# Minibinder variants against a bacterial DUF4920 protein

A glycine, the one residue with no side chain to shield its backbone, sat in a strand at the site examined here, near leucine and valine side chains and a highly charged loop. The target was a bacterial DUF4920 domain-containing protein, and the binder was a helical miniprotein of 71 residues.

Target sequence: MKRMLLPLLLSLMLLSTPAFAKTYGKGVHVDKATPVSAILDTPDNYLGKTVKIEGLIVEVCSKRGCWIYVAGDRPEEKIQVKVTDGEIVFPMSATGRVGVIEGIVDEVVMSKEEMIKYQEHLAQEKGKPFDPSSISDGARFIRLIGLGAEINE

Starting binder: NLYLELKEAVEIFEEMIKDKKNNKKEDFEDFKKAFKLFRKMSRSGLLSQKESQDFALRFTEIYIKLFLEND

Computed backbone of the complex, before any changes:
Amino acid sequence: MKRMLLPLLLSLMLLSTPAFAKTYGKGVHVDKATPVSAILDTPDNYLGKTVKIEGLIVEVCSKRGCWIYVAGDRPEEKIQVKVTDGEIVFPMSATGRVGVIEGIVDEVVMSKEEMIKYQEHLAQEKGKPFDPSSISDGARFIRLIGLGAEINE
Amino acid sequence: NLYLELKEAVEIFEEMIKDKKNNKKEDFEDFKKAFKLFRKMSRSGLLSQKESQDFALRFTEIYIKLFLEND
């Protein structure tokens, strides 16, 4: 009379369901998180390297979910995580969640003209007006190219 | 009681938003301590799912308004 043990074990497993993080892209495999401040302070040490960051997700792209901003460990600091359109789509509900993000440290250097075009595109995505005269110079952006994420529900 | 500590810490920051008064450097250290407490309690099961979601959104608003936005 051994055939009844399996159903009991399954019932016990159903009574104890752990909370799961939702996995995006290839998931997260880097063991140790890197502070956002370390990346922003010495970006040349990190360019092209795969890192893990952890932080509060403070903004998600409203149109395609193709980027997020993650809060840094110092005031006024945040870092963009950009993904390939359609490969990873971050939901708007990710705002206010803590995410663990794996990505490649990237640099984008923009001329003044490229900055105007970039900011016009961002403003259109956010449904906000944009004044090109507000852009006086080009810029250097440090961001992650997102490979995967785990975002707790 | 850890829940009351967390709740009171968050309410202090929310009052700073209303008063439009904070010292970004000093208050950010306190913010990090409160956020670490929140994370510890959430991972340890000391907050319900609804409570964790509520605190997460409150921390986000605090971070944006006190520590990310320029006045």

No affinity experiments lie behind these results; the structures and outcomes are all predictions. Each step introduced one or two mutations into the template, meaning the best design up to that point, and was judged against it.

## 1. F59->G

Mutant F59->G; predicted target binding diminished. This helix 3 position lost its entire side chain. Neither the starting binder nor the mutant could be placed reliably on the target, so contacts offered no explanation, although glycine generally destabilizes helices.

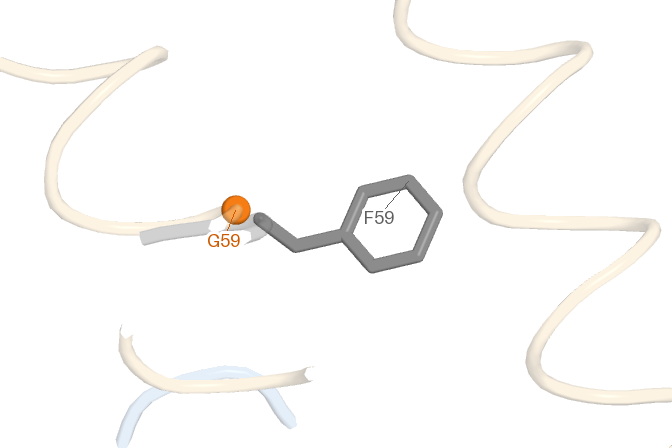
F59->G, with the old binder overlaid on the new pose and no target residue near enough to draw; close-ups show the old side chain in gray, the new in orange and target residues in blue. Throughout, dashed lines are the polar contacts of just the one model drawn; the discussion ignores those that don't recur across predictions.

## 2. F28->I

In terms of predicted binding, F28->I was a step backward from the template. A β-branched side chain replaced an aromatic ring in helix 2. The binding mode remained uncertain, leaving the cause open.

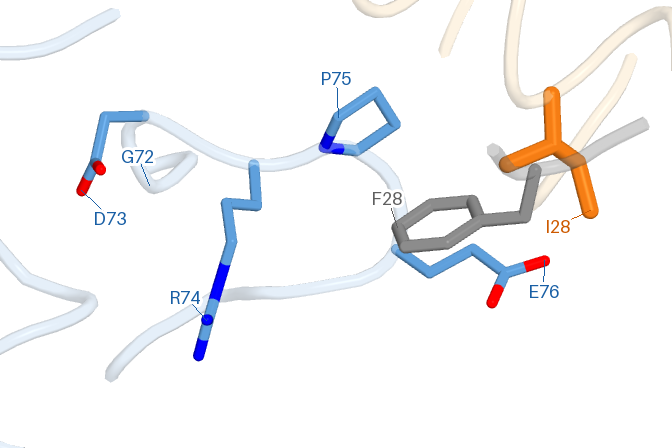
F28->I beside target residues G72 to E76.

## 3. F28->Y

Modelled binding of the target deteriorated after F28->Y. Tyrosine kept the ring and added only a hydroxyl, but there was no dependable complex to show why so small a change mattered.

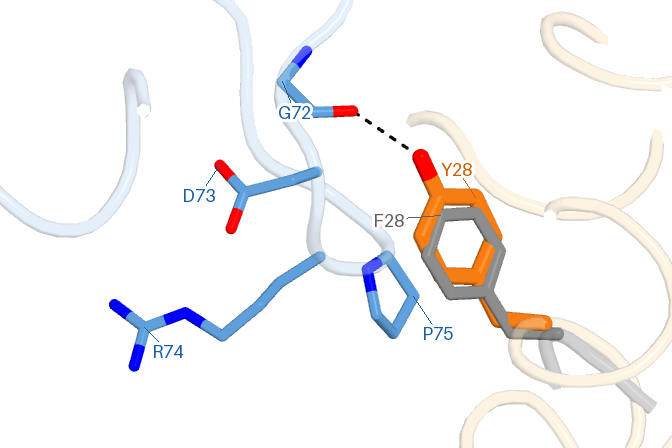
F28->Y beside target residues G72 to P75.

## 4. F28->Y and F59->H

As I read the prediction, F28->Y with F59->H was a loss for binding. Phenylalanines in helices 2 and 3 both became more polar rings, and the placement was again unresolved. The tyrosine had already been unfavorable alone, while the histidine's share was unknown.

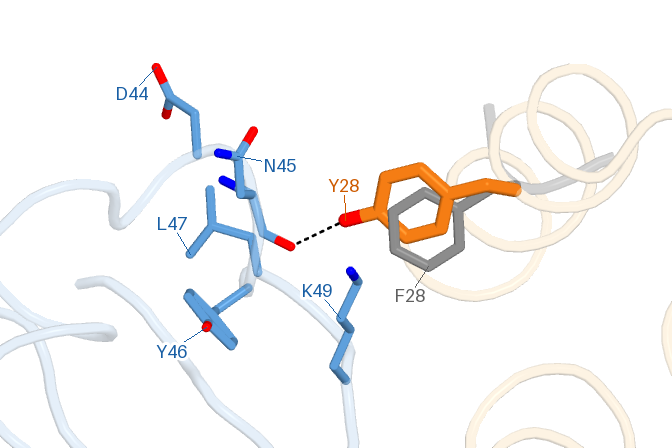
F28->Y with target residues D44, N45, Y46, L47 and K49, the old binder overlaid on the new pose.

## 5. L57->S

For the L57->S variant, binding was expected to be stronger than the template's. The binder now took a well-defined position, in which S57 of helix 3 formed a backbone-to-backbone hydrogen bond with target G96.

Because that bond did not use the serine hydroxyl, the benefit may have come from size: a smaller side chain could let the helix approach the glycine more closely. L57->S was carried forward.

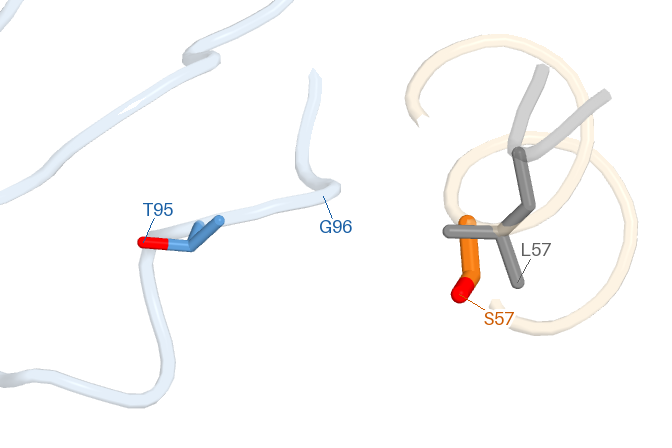
L57->S beside target T95 and G96.

## 6. F28->D

Mutant F28->D; computed target binding diminished sharply. In the template, F28 lay against target loop residues D73, R74 and P75, whereas the mutant had no reliable placement. Aspartate removed a broad nonpolar face and may also have been repelled by target D73.

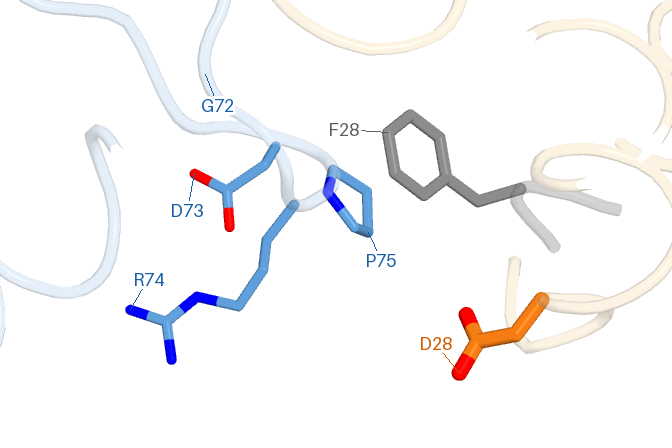
F28->D overlaid on the template's pose, with target residues G72 to P75.

## 7. T60->I

In terms of modelled binding, T60->I was a setback relative to the template. Binder T60, in helix 3, rested on target V58 and G96. Isoleucine kept these contacts and also reached target L56 and T95.

Elsewhere, binder K32 gained a hydrogen bond to the backbone of target D73, and binder R43 and A56 met target A19 and G96, respectively. In exchange, binder R43 lost its salt bridge to target E54, binder Q49 left target F20, and binder Q53 lost its hydrogen bond to the backbone of target E153. The extra local packing apparently did not repay these losses.

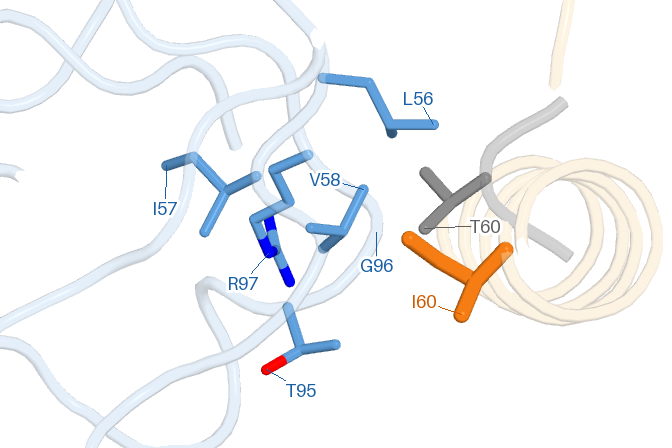
T60->I among target residues L56 to V58 and T95 to R97.

## 8. R39->F

Predicted binding deteriorated greatly after R39->F. From helix 2, R39 had formed a salt bridge with target E54 and leaned on target V98. With phenylalanine, no trustworthy complex emerged. Either the lost charge or the rigid, bulky ring could have been responsible, and this step could not separate them.

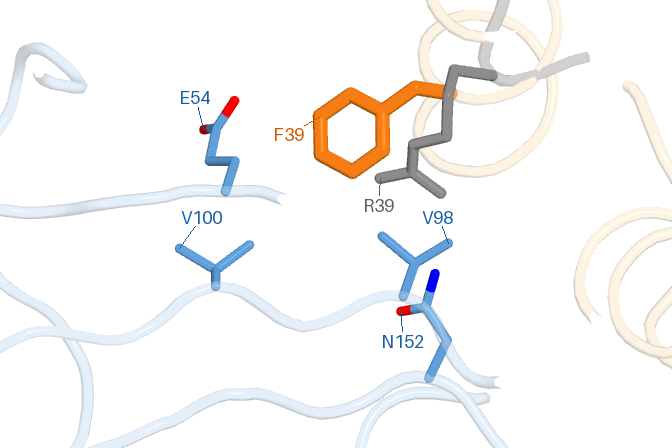
R39->F near target E54, V98, V100 and N152.

## 9. S44->W and Y63->H

I read S44->W with Y63->H as a large predicted loss for binding. Binder S44, in helix 2, had made no persistent contact. Binder Y63, in helix 3, had touched target A71 and hydrogen-bonded to the backbone of target G72, R74 and E77.

The double mutant's position was uncertain. The shorter histidine plausibly failed to reach that loop backbone, though harm from the tryptophan could not be excluded.

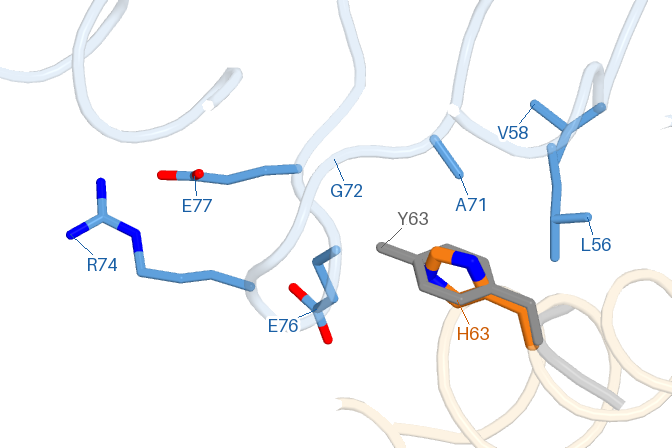
Y63->H with target L56, V58, A71, G72, R74, E76 and E77.

## 10. Q53->S and F59->V

For the variant with Q53->S and F59->V, binding was expected to be far weaker than the template's. Binder Q53 had lain against target R97 and E153, hydrogen-bonding to the latter's backbone, while binder F59 had covered target L56. Both helix 3 side chains became shorter, and the model no longer settled on a binding mode. Lost reach at either position was a possible cause.

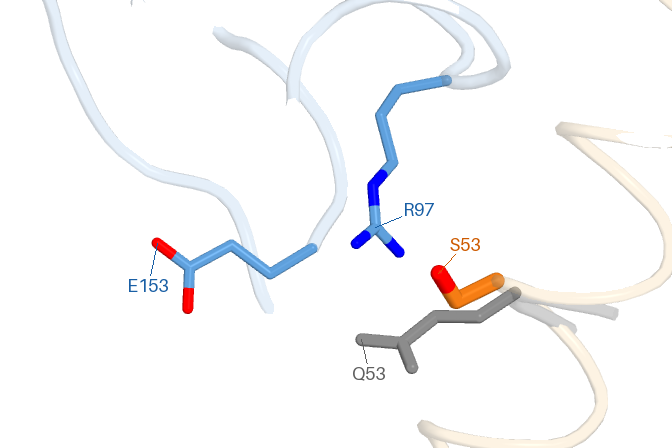
Q53->S overlaid on the template's pose, with target R97 and E153.

## 11. F67->H and N70->K

Mutant F67->H with N70->K; predicted target binding greatly diminished. Binder F67, late in helix 3, had rested on target P75 and shared a backbone hydrogen bond with target E76. Binder N70, in the following loop, had only grazed that glutamate.

The mutant could not be placed with confidence. Aromatic rings pack well against proline, so the more polar histidine was a reasonable suspect, but neither mutation was tested alone.

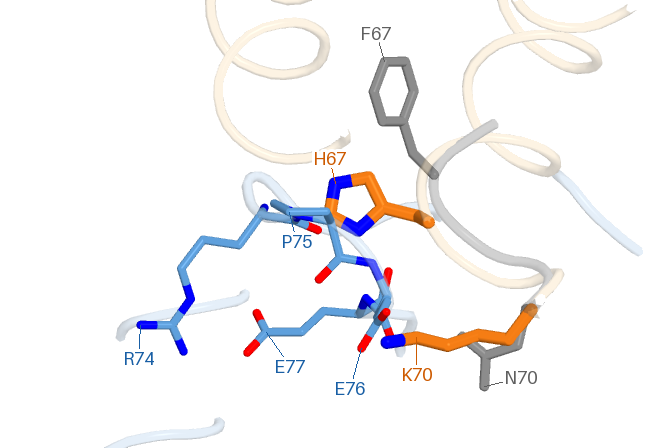
F67->H and N70->K overlaid on the template's pose, with target residues R74 to E77.

## 12. F28->H and N70->R

In terms of computed binding, F28->H with N70->R was a step down from the template. No dependable complex replaced the one in which binder F28 covered target D73 to P75 and binder N70 brushed target E76. The effects were not separable, but the result agreed with the preference for phenylalanine at binder position 28 in the single mutants.

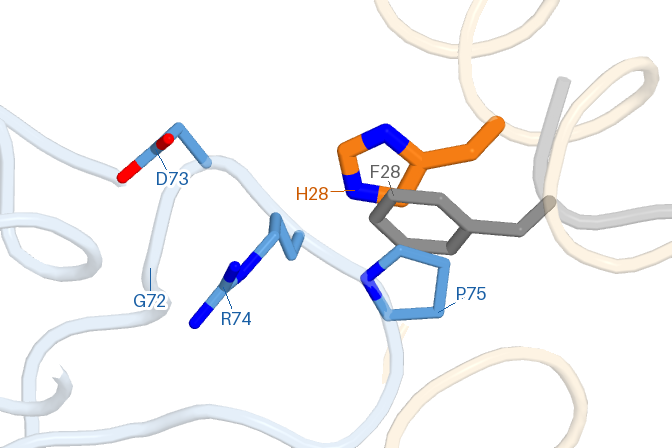
F28->H beside target residues G72 to P75.

## 13. L2->A

Predicted binding of the target improved after L2->A. Neither leucine nor alanine at this helix 1 position made lasting contact with the target, so the interface did not explain the gain. The mutation joined L57->S in the template.

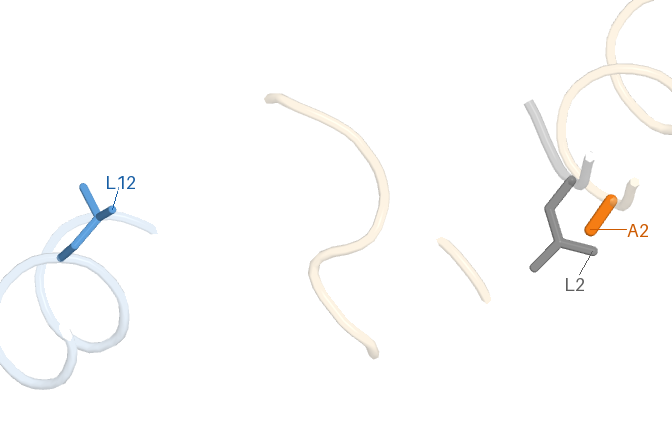
L2->A with target L12.

## 14. R39->L and E69->P

To my eye, R39->L with E69->P was a large gain in predicted binding. Binder L39 gave up the arginine's salt bridge to target E54 but stayed against target V98, a suitable partner for an aliphatic side chain. In the binder's terminal loop, P69 packed against target E76, where E69 had made no consistent contact.

Proline may have stiffened the tail and removed repulsion between the glutamates. Neither mutation could be credited alone, but the salt bridge from position 39 was dispensable in this combination. Both entered the template.

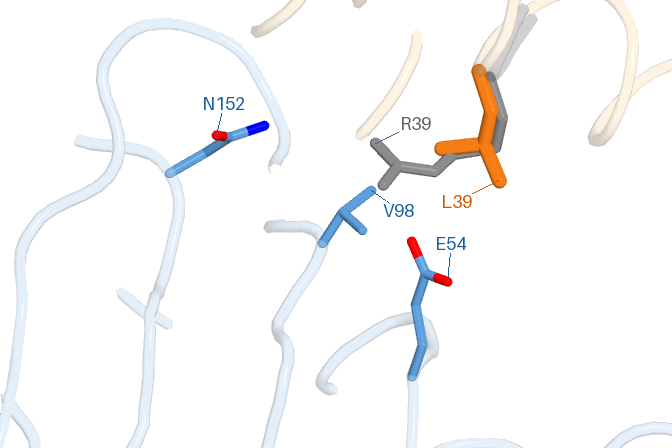
R39->L near target E54, V98 and N152.

## 15. Y63->L

For the Y63->L variant, binding was expected to be much weaker than the template's. Leucine retained contact with target A71 and added target L56 and V58, but lost the hydrogen bonds to the backbone of target G72, R74 and E77.

The binder also shifted. Its K32 gained a hydrogen bond to the backbone of target D73, and its D71 a salt bridge to target K78. Meanwhile, its Q49 and Q53 left target F20 and R97, and its S57 lost the backbone bond to target G96. This suggested that the tyrosine's hold on the loop helped align all of helix 3.

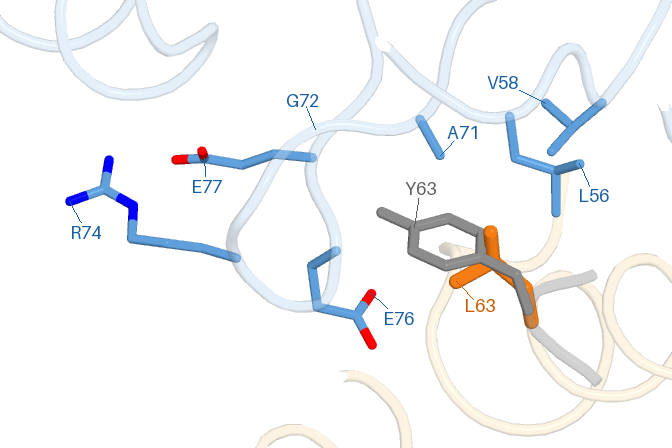
Y63->L with target L56, V58, A71, G72, R74, E76 and E77.

## 16. F28->K and Q49->D

Mutant F28->K with Q49->D; modelled target binding fell steeply. The template had set F28 against target D73 to P75, and Q49, in helix 3, against target F20. With both positions charged, the placement became unreliable. Lysine probably substituted poorly for a flat ring, and the short aspartate may have added to the damage.

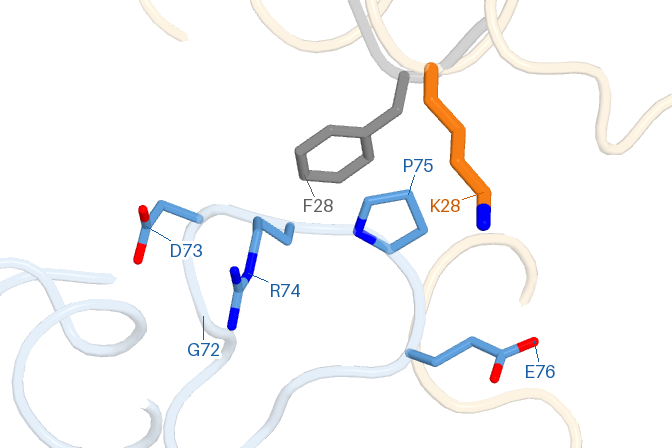
F28->K overlaid on the template's pose, with target residues G72 to E76.

## 17. L39->F and T60->S

In terms of predicted binding, L39->F with T60->S was a major step backward. Binder L39 had contacted target V98, and binder T60 target V58 and G96; the mutant gave no credible complex.

Phenylalanine at position 39 had now fared badly in place of both arginine and leucine, which pointed toward a poor fit for the ring. Losing the threonine methyl group could also have contributed.

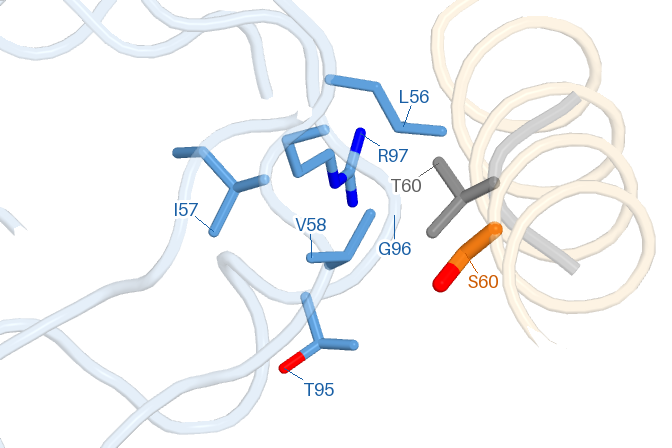
T60->S among target residues L56 to V58 and T95 to R97.

## 18. A56->Y

Computed binding deteriorated severely after A56->Y. Binder A56, in helix 3, had made only glancing contact with target L56, G96, R97 and V98, and the tyrosine variant lacked a defined binding mode. Light contact with several neighbors probably marked a tight space with no room for a ring.

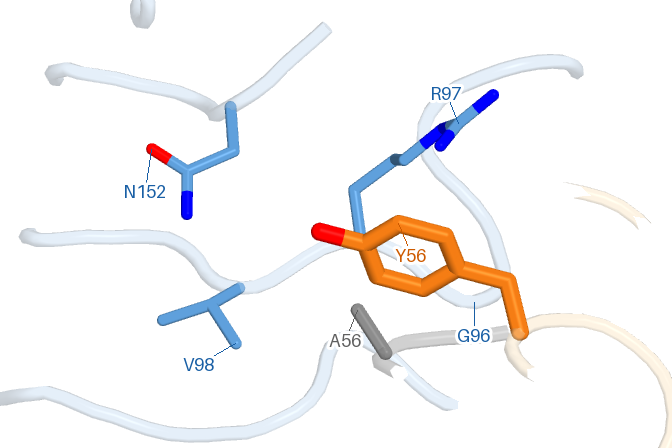
A56->Y near target G96, R97, V98 and N152.

## The best design and what the target favored

The best design was the template from step 14, carrying L2->A, R39->L, L57->S and E69->P. Its predicted binding was far better than the starting binder's, and its interface was modelled with confidence.

Final binder: NAYLELKEAVEIFEEMIKDKKNNKKEDFEDFKKAFKLFLKMSRSGLLSQKESQDFASRFTEIYIKLFLPND

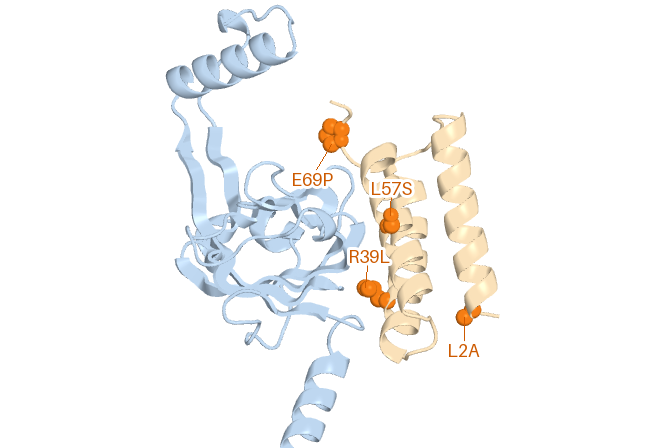
The final complex, with the target in pale blue, the binder in pale orange and side chains that differ from the start as orange spheres.

Against the target's strands, the predictions favored small residues surrounded by nonpolar packing. Binder A56 and S57 lay close to target G96, with S57 making the backbone hydrogen bond. Around them, binder F35, L39, F59, T60, I64 and L68 covered the patch formed by target L56, V58 and V98. Threonine was preferred to isoleucine at binder position 60, and every variant that replaced F59 fared worse.

At the target loop from G72 to E77, the predictions favored particular aromatics on the binder: phenylalanine at 28 for packing, tyrosine at 63 for hydrogen bonds to the backbone, and, less certainly, phenylalanine at 67. Binder P69 lay against target E76. At the edges, binder Q49 and Q53 met target F20 and R97, while binder K24 and R43 formed salt bridges with target E76 and E54. The roles of binder K24, F35, R43, I64 and L68 rested on modelled contacts alone, since none was mutated.

The predictions argued against bulk at binder positions 56 and 57, phenylalanine at 39, and every substitute tried for F28 or Y63. They also disfavored added hydrophobic contact when it came at the expense of hydrogen bonds to the target's backbone.